# Mutating a nanobody against a Pseudomonas DUF3630 protein

The surface that the nanobody covered lay mainly along a helix in the C-terminal part of the target, where charged and hydrophobic side chains stood close together. It extended onto an N-terminal strand and nearby loops. The target was a DUF3630 domain-containing protein from Pseudomonas, possibly represented here by a single domain.

Target sequence: MKQLEFEKVGDINSFFPYLCVYFKGESEPFMDVGISEKGVIEFTFYPSKKNVVLSISQWEELSARAQVFLMAELRNKEFE

Starting nanobody: EVQLVESGGGLVQAGGSLRLSCVASGITLGNNEHAWYRQPPGNERDWVATIVEDLSAYADSVKGRFTVSRDNAKNTLYLQMNSLEPEDTATYYCWDFDRDIWGQGTLVTVSS

Predicted starting complex, target first:
């Protein structure tokens, strides 16, 4: 099972950055973690010709990283 | 030279405790994202815990037993492991998110 990699990406048109998620060694992300204007985590899975398969451990990691990402970004905006 | 070096692993009886250290050199840990992973013998590397600033998250299998922390004065990341079980036997790695750098790992063996 390939390791997940996360990359925070700025978006000029959004209040929050988003967190791109890759399988290690692949050049394109398969999904991202975004934050809505109301501070809600949103997962966006990109269309692909092949299935995305995650282990339960990878799912836990993704979910936890998304929550940490949200909390960190809300804190950053609070102190701006 | 940038490196992360884990230490503190060893043999421990089930129910025991162990604290792992990950000392960074060539970089400052600061408030950046860092994590612990573990690789059980013959298995894939699994996520254990993450810390960003003062926020932390844990895999369900270790919640309530493991605590990740950071001491910036010592440039060191810690993993406190309590109530250890044989299933916790693995090589533990620390990881720096921004630079995608791993330590060499430290072996934890939990005997019954």

All structures and binding effects described here came from computation, not from experiment. Residues are numbered sequentially along each chain rather than by an antibody scheme, and belong to the binder unless assigned to the target. Each candidate was made from the running best, initially the starting nanobody, and compared with it.

## Phe97Tyr

The first candidate added a hydroxyl to Phe97 in CDR3. No contacts could be assigned to the phenylalanine, because the starting nanobody had no reliable placement on the target. With Phe97Tyr applied, predicted binding was enhanced, and this became the running best. Tyr97 lay against target Glu5 and Phe6. A ring with a polar tip probably suited this partly aromatic, partly charged patch.

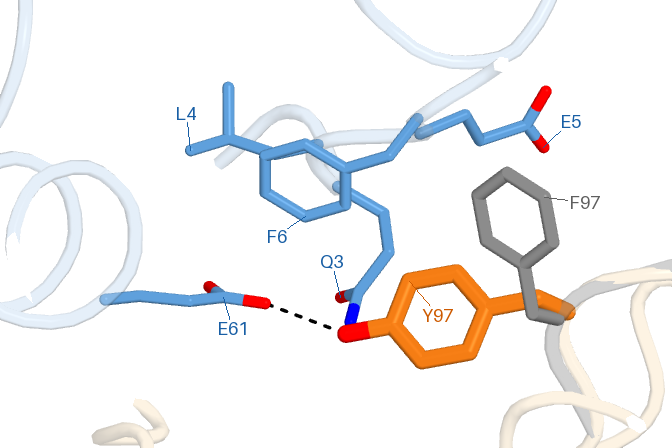
Phe97Tyr, with the old binder laid onto the new pose, showing the old side chain in gray, the new in orange, and target Gln3, Leu4, Glu5, Phe6 and Glu61 in blue. In every panel, a dashed line is a polar contact in that particular model; a bond that most other predictions lack is treated as absent in the text.

## Ser56Pro

Ser56 in CDR2 only grazed target Val68. Ser56Pro yielded a looser predicted binder and was dropped. Proline made no lasting contact, Tyr37 stopped packing against target Gln3, and Asp60 lost its backbone hydrogen bond to target Glu60. The rigid ring may have altered how the binder sat.

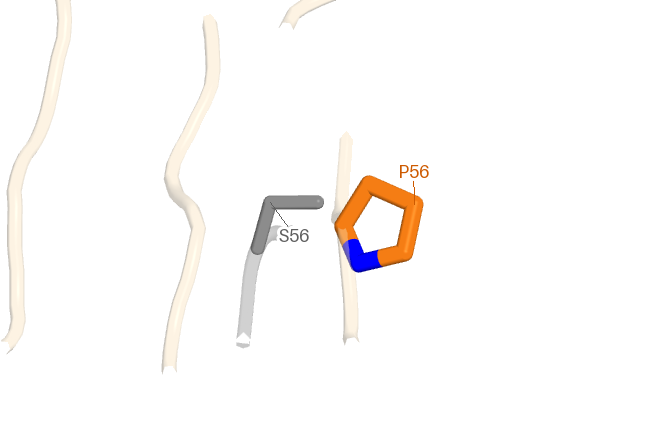
Ser56Pro, with no target residue near enough to draw.

## Thr50Asn

Thr50 in CDR2, which had no persistent target contact, became asparagine. Predicted affinity was severely compromised, and the candidate was discarded. No reliable pose remained, and the contacts did not explain so large a loss.

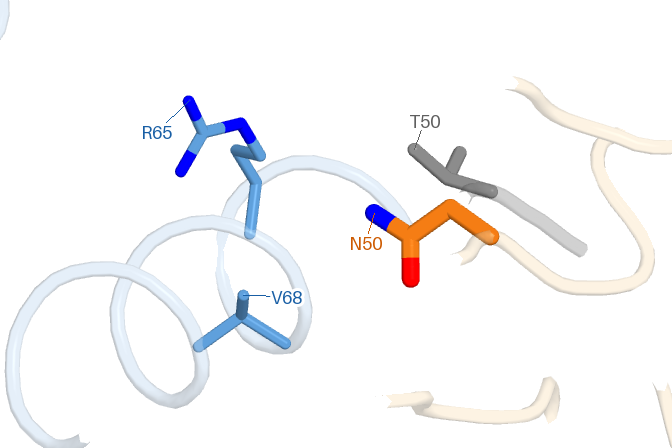
Thr50Asn beside target Arg65 and Val68.

## Glu33Val, Val52Gln and Asp54Tyr

Glu33 in CDR1 formed a salt bridge with target Arg65, and both it and Val52 in CDR2 rested on that arginine. Asp54, also in CDR2, paired with target Arg75. After Glu33Val, Val52Gln and Asp54Tyr, the complex was predicted to form far less readily, and the set was rejected. The binder could no longer be placed with confidence. Removing two salt bridges was a plausible cause, although the individual effects could not be separated.

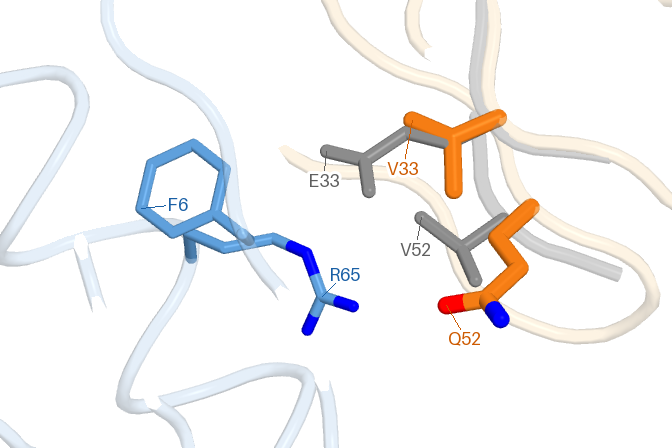
Val52Gln and Glu33Val, laid onto the earlier design's pose, with target Phe6 and Arg65.

## Ala57Phe

Ala57 in CDR2 sat against target Ala64. With Ala57Phe, the modelled association deteriorated, so alanine stayed. The ring reached target Ala64, Gln67 and Val68, but the pose shifted. Despite gains elsewhere, including Val52 against target Met71, Glu33 lost its packing with target Arg65, and Tyr37 let go of target Gln3. The ring was probably too bulky for the original fit.

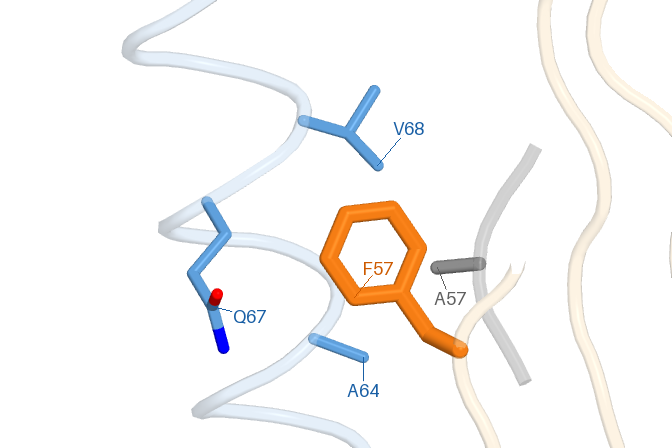
Ala57Phe with target Ala64, Gln67 and Val68.

## Val52Leu, Leu55Arg and Tyr97Phe

Val52 touched target Arg65, Leu55 in CDR2 covered target Val68 and Ala72, and Tyr97 met target Glu5 and Phe6. With Val52Leu, Leu55Arg and Tyr97Phe applied, predicted binding was greatly reduced, and the running best stood. No dependable pose emerged. Placing a charge on a hydrophobic patch and removing the tyrosine hydroxyl could each have contributed.

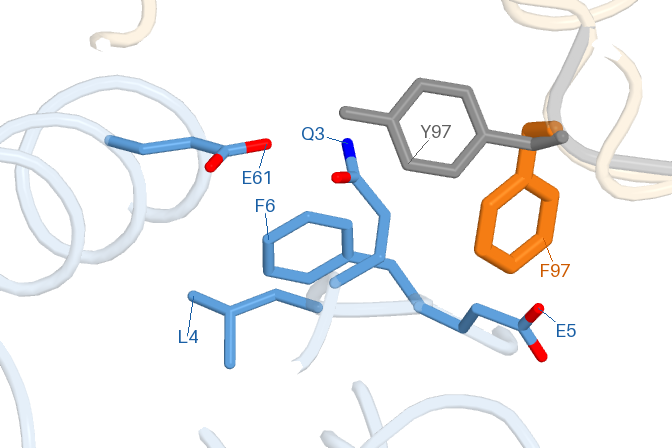
Tyr97Phe, laid onto the earlier design's pose, near target Gln3, Glu5, Phe6 and Glu61.

## Ser56Thr

Ser56, at the fringe of target Val68, next gained a methyl group. Ser56Thr gave a binder computed to be looser and was not kept. Threonine still brushed target Val68, but Tyr37 lost its contacts with target Gln3, and Asp60 its backbone hydrogen bond to target Glu60. The resemblance to proline suggested that this position influenced loop shape.

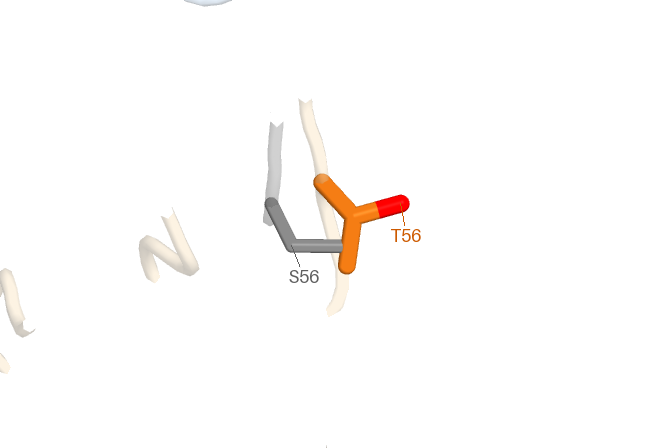
Ser56Thr, with no target residue within drawing range.

## Thr50Asn, Val52Leu and Leu55Phe

This candidate changed three CDR2 residues: Thr50, with no steady partner, Val52, on target Arg65, and Leu55, on target Val68 and Ala72. Predicted affinity for Thr50Asn, Val52Leu and Leu55Phe together was improved, and all three entered the running best.

Leu52 now covered target Val68 and Ala72, while Phe55 spanned target Val68, Met71, Ala72 and Arg75. Asn50 only skimmed the helix. Tyr97 traded target Glu5 for target Arg65, and Trp102 replaced Tyr37 in hydrogen bonding to target Gln3. Fuller hydrophobic coverage probably helped, but no single mutation could be credited. Thr50Asn had been very harmful alone, so its effect may have depended on its neighbors.

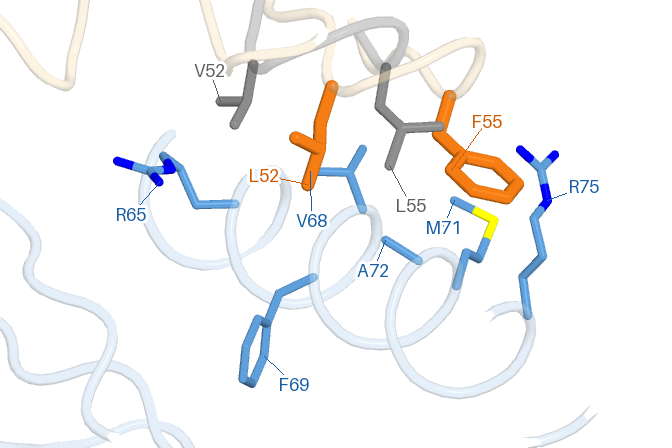
Leu55Phe and Val52Leu with target Arg65, Val68, Phe69, Met71, Ala72 and Arg75.

## Tyr97Gly

Tyr97 now packed against target Phe6 and Arg65 and hydrogen bonded to target Glu61. After Tyr97Gly, the complex was expected to form far less readily, so tyrosine was retained. Glycine held no steady contact. Leu52 also lost target Ala72, and Trp95 and Trp102 lost interactions with target Gln3. The tyrosine appeared to brace the binder across strand and helix.

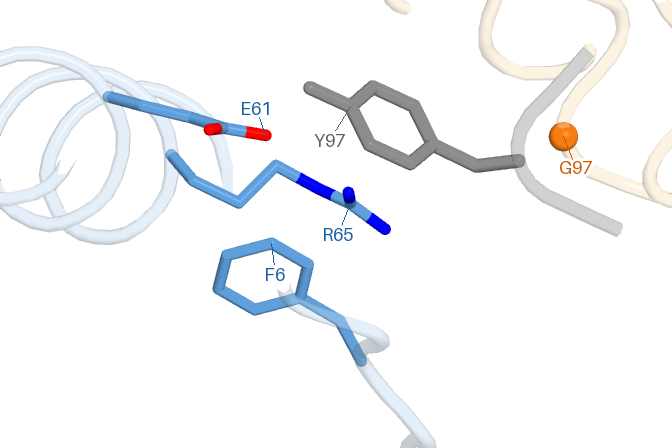
Tyr97Gly with target Phe6, Glu61 and Arg65.

## Phe55Val

Phe55 lay across target Val68, Met71, Ala72 and Arg75. With Phe55Val, the predicted association deteriorated sharply, and the mutation was set aside. The pose became uncertain, probably because a short, branched side chain could not cover the same stretch of helix.

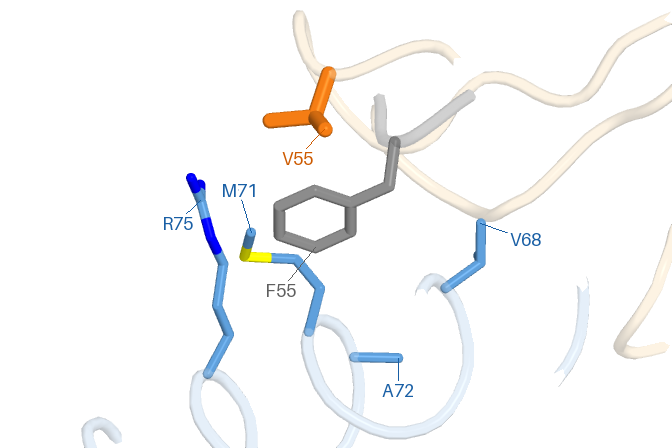
Phe55Val with target Val68, Met71, Ala72 and Arg75.

## Leu29Ile

Leu29 in CDR1 had no stable contact with the target. With Leu29Ile applied, predicted binding was roughly maintained, and the running best kept leucine. Isoleucine likewise found no partner, which probably explained the tolerance. The salt bridge from Asp100 to target Lys24 disappeared at little apparent cost.

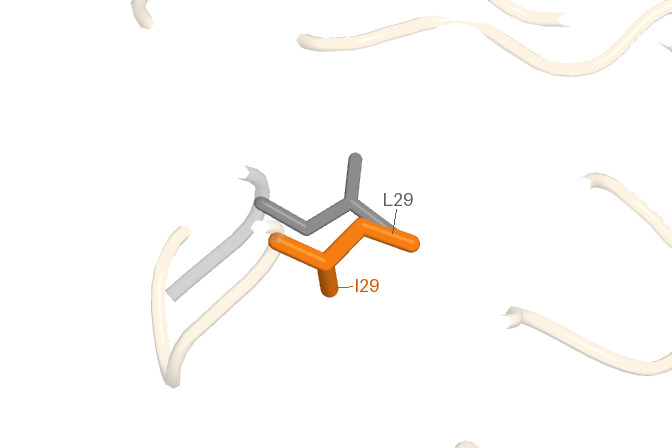
Leu29Ile, with no target residue close enough to show.

## Leu52Ile, Ser56Gly and Ala59Phe

Within CDR2, Leu52 rested on target Val68 and Ala72, while Ser56 and Ala59 lightly touched target Val68 and Glu60, respectively. Leu52Ile, Ser56Gly and Ala59Phe yielded a much looser predicted binder, which was discarded. It had no trustworthy pose. Altered branching, a more flexible loop or added bulk might have been responsible.

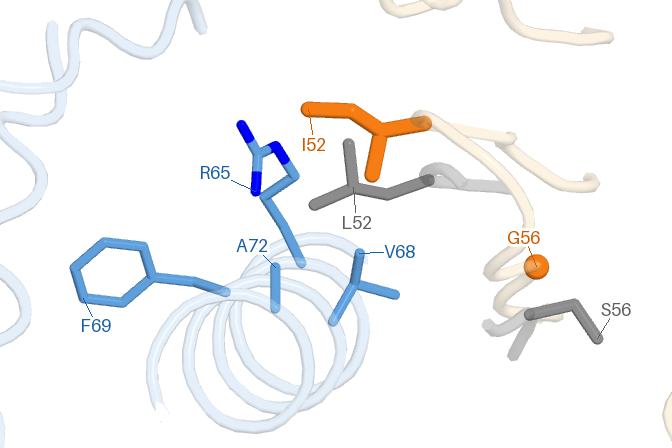
Leu52Ile and Ser56Gly with target Arg65, Val68, Phe69 and Ala72.

## Glu33His

Glu33, which lay against target Arg65 and paired with its charge, became histidine. Computed affinity was severely compromised, so glutamate remained. The binder lost its well-defined placement. Histidine, mostly uncharged at neutral pH, presumably could not replace the salt bridge.

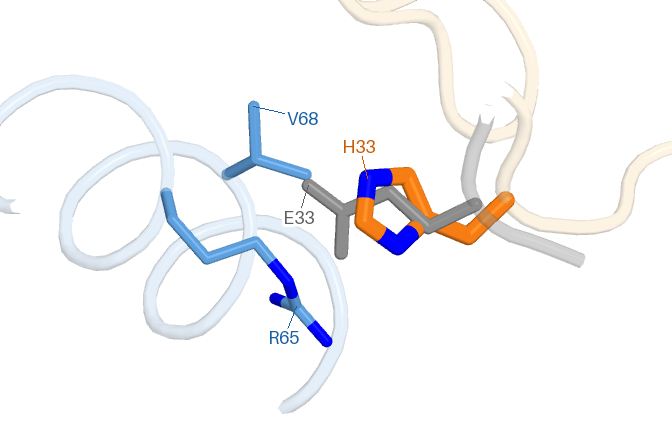
Glu33His with target Arg65 and Val68.

## Leu52Tyr

Leu52 contacted target Val68 and Ala72. When the binder underwent Leu52Tyr, its complex was predicted to form less readily, and leucine was kept. Tyrosine reached the same residues, and the hydrogen bond to target Gln3 passed from Trp102 back to Tyr37. However, Tyr37 no longer packed against target Glu61, nor Tyr97 against target Arg65. Accommodating the larger ring may have loosened these contacts.

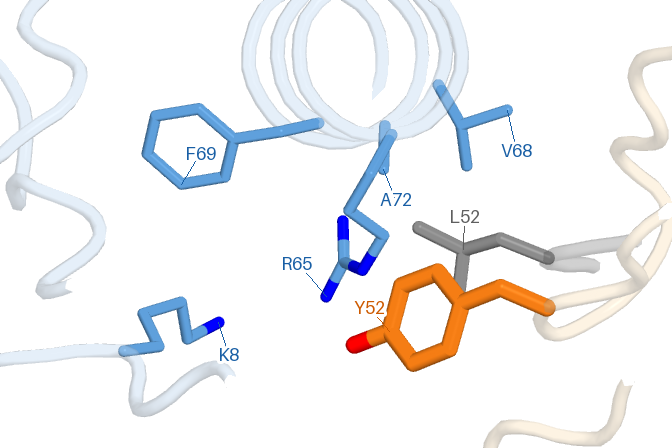
Leu52Tyr with target Lys8, Arg65, Val68, Phe69 and Ala72.

## Glu33Asp

Glu33, the salt-bridge partner of target Arg65, was shortened by one methylene group. With Glu33Asp, the modelled association weakened, and the candidate was dropped. Aspartate preserved both the bridge and the packing, while Tyr37 took over from Trp102 in hydrogen bonding to target Gln3. The loss was milder than with histidine, suggesting that charge mattered most but reach also counted.

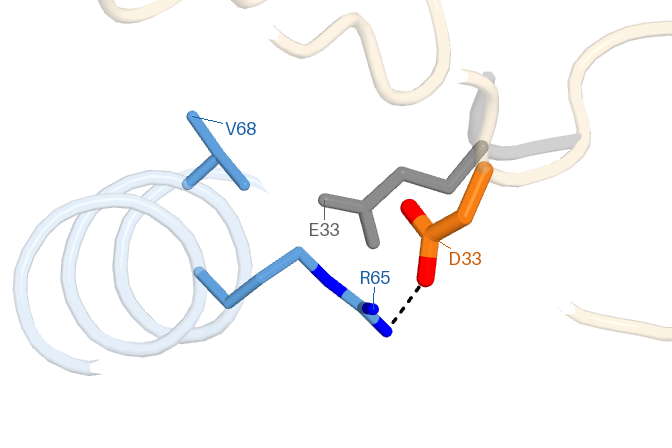
Glu33Asp with target Arg65 and Val68.

## Phe55Pro

Proline replaced the Phe55 ring that covered target Val68, Met71, Ala72 and Arg75. With Phe55Pro applied, predicted binding was reduced, and phenylalanine stayed. Proline had no lasting contact, and the binder shifted. Glu33 left target Arg65 for target Val68, Met71 and Ala72, and Tyr37 lost its hydrogen bond to target Glu61. The aromatic ring probably fixed the binder's position along the helix. The contacts did not explain why proline cost less than valine.

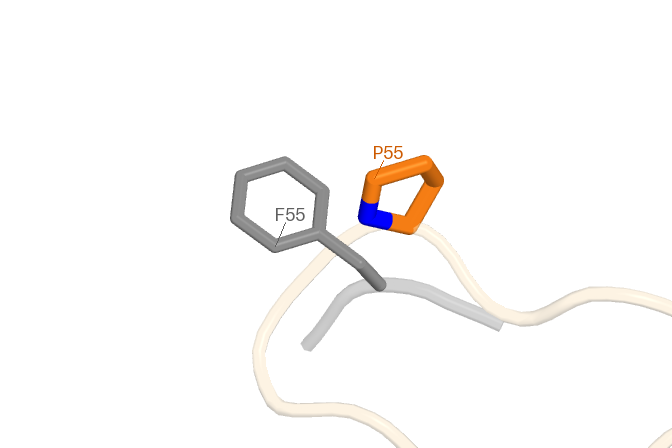
Phe55Pro, with the old binder laid onto the new pose and no target residue near enough to draw.

## Ala57Gly

Ala57 pressed against target Ala64. Ala57Gly, which removed its methyl group, yielded a much tighter predicted binder and became the running best. Glycine scarcely met target Ala64, but Asn50 now packed against that residue and hydrogen bonded to its backbone. Less bulk probably let CDR2 settle against the helix, consistent with the poorer result for phenylalanine here.

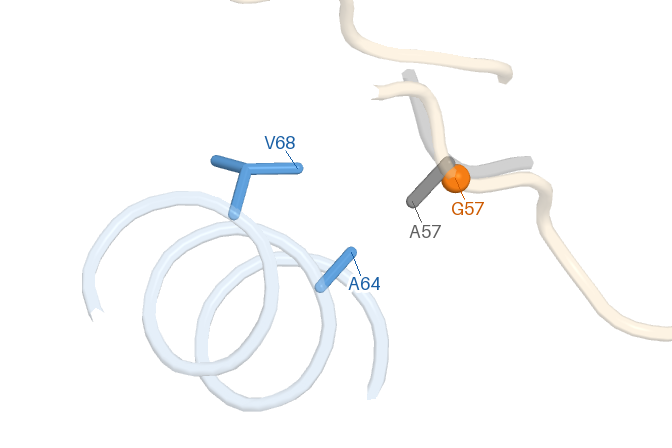
Ala57Gly with target Ala64 and Val68.

## The resulting design and the target's preferences

The best design overall carried Thr50Asn, Val52Leu, Leu55Phe, Ala57Gly and Phe97Tyr. It was predicted to bind far better than the starting nanobody, through a confidently modelled interface.

Final sequence: EVQLVESGGGLVQAGGSLRLSCVASGITLGNNEHAWYRQPPGNERDWVANILEDFSGYADSVKGRFTVSRDNAKNTLYLQMNSLEPEDTATYYCWDYDRDIWGQGTLVTVSS

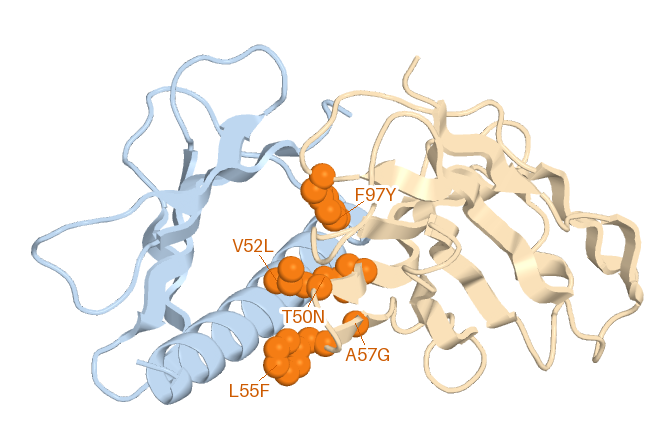
The whole final complex, with the target pale blue, the binder pale orange and the side chains that differ from the start as orange spheres.

The predictions favored hydrophobic coverage of the helix, flanked by acidic partners for its arginines. Leu52 and Phe55 covered the patch around target Val68 and Ala72, Glu33 paired with target Arg65, and Glu53 and Asp54 paired with target Arg75. Tyr97 linked strand and helix through target Phe6, Glu61 and Arg65. Opposite target Ala64, the preferred combination was a minimal Gly57 and a hydrogen-bonding Asn50, although asparagine was accepted only alongside Leu52 and Phe55.

Several supporting positions were never varied. Framework residues Tyr37, Asp46, Trp47 and Asp60 engaged the helix from target Ser57 to target Ala64, while Trp95 and Trp102 rested on target Gln3.

The predictions disfavored removing or shortening the acid at binder position 33, placing aromatic rings at 52 or 57, and exchanging Ser56 for proline or threonine. They also argued against giving up the broad ring of Phe55 or the hydroxyl-bearing ring of Tyr97.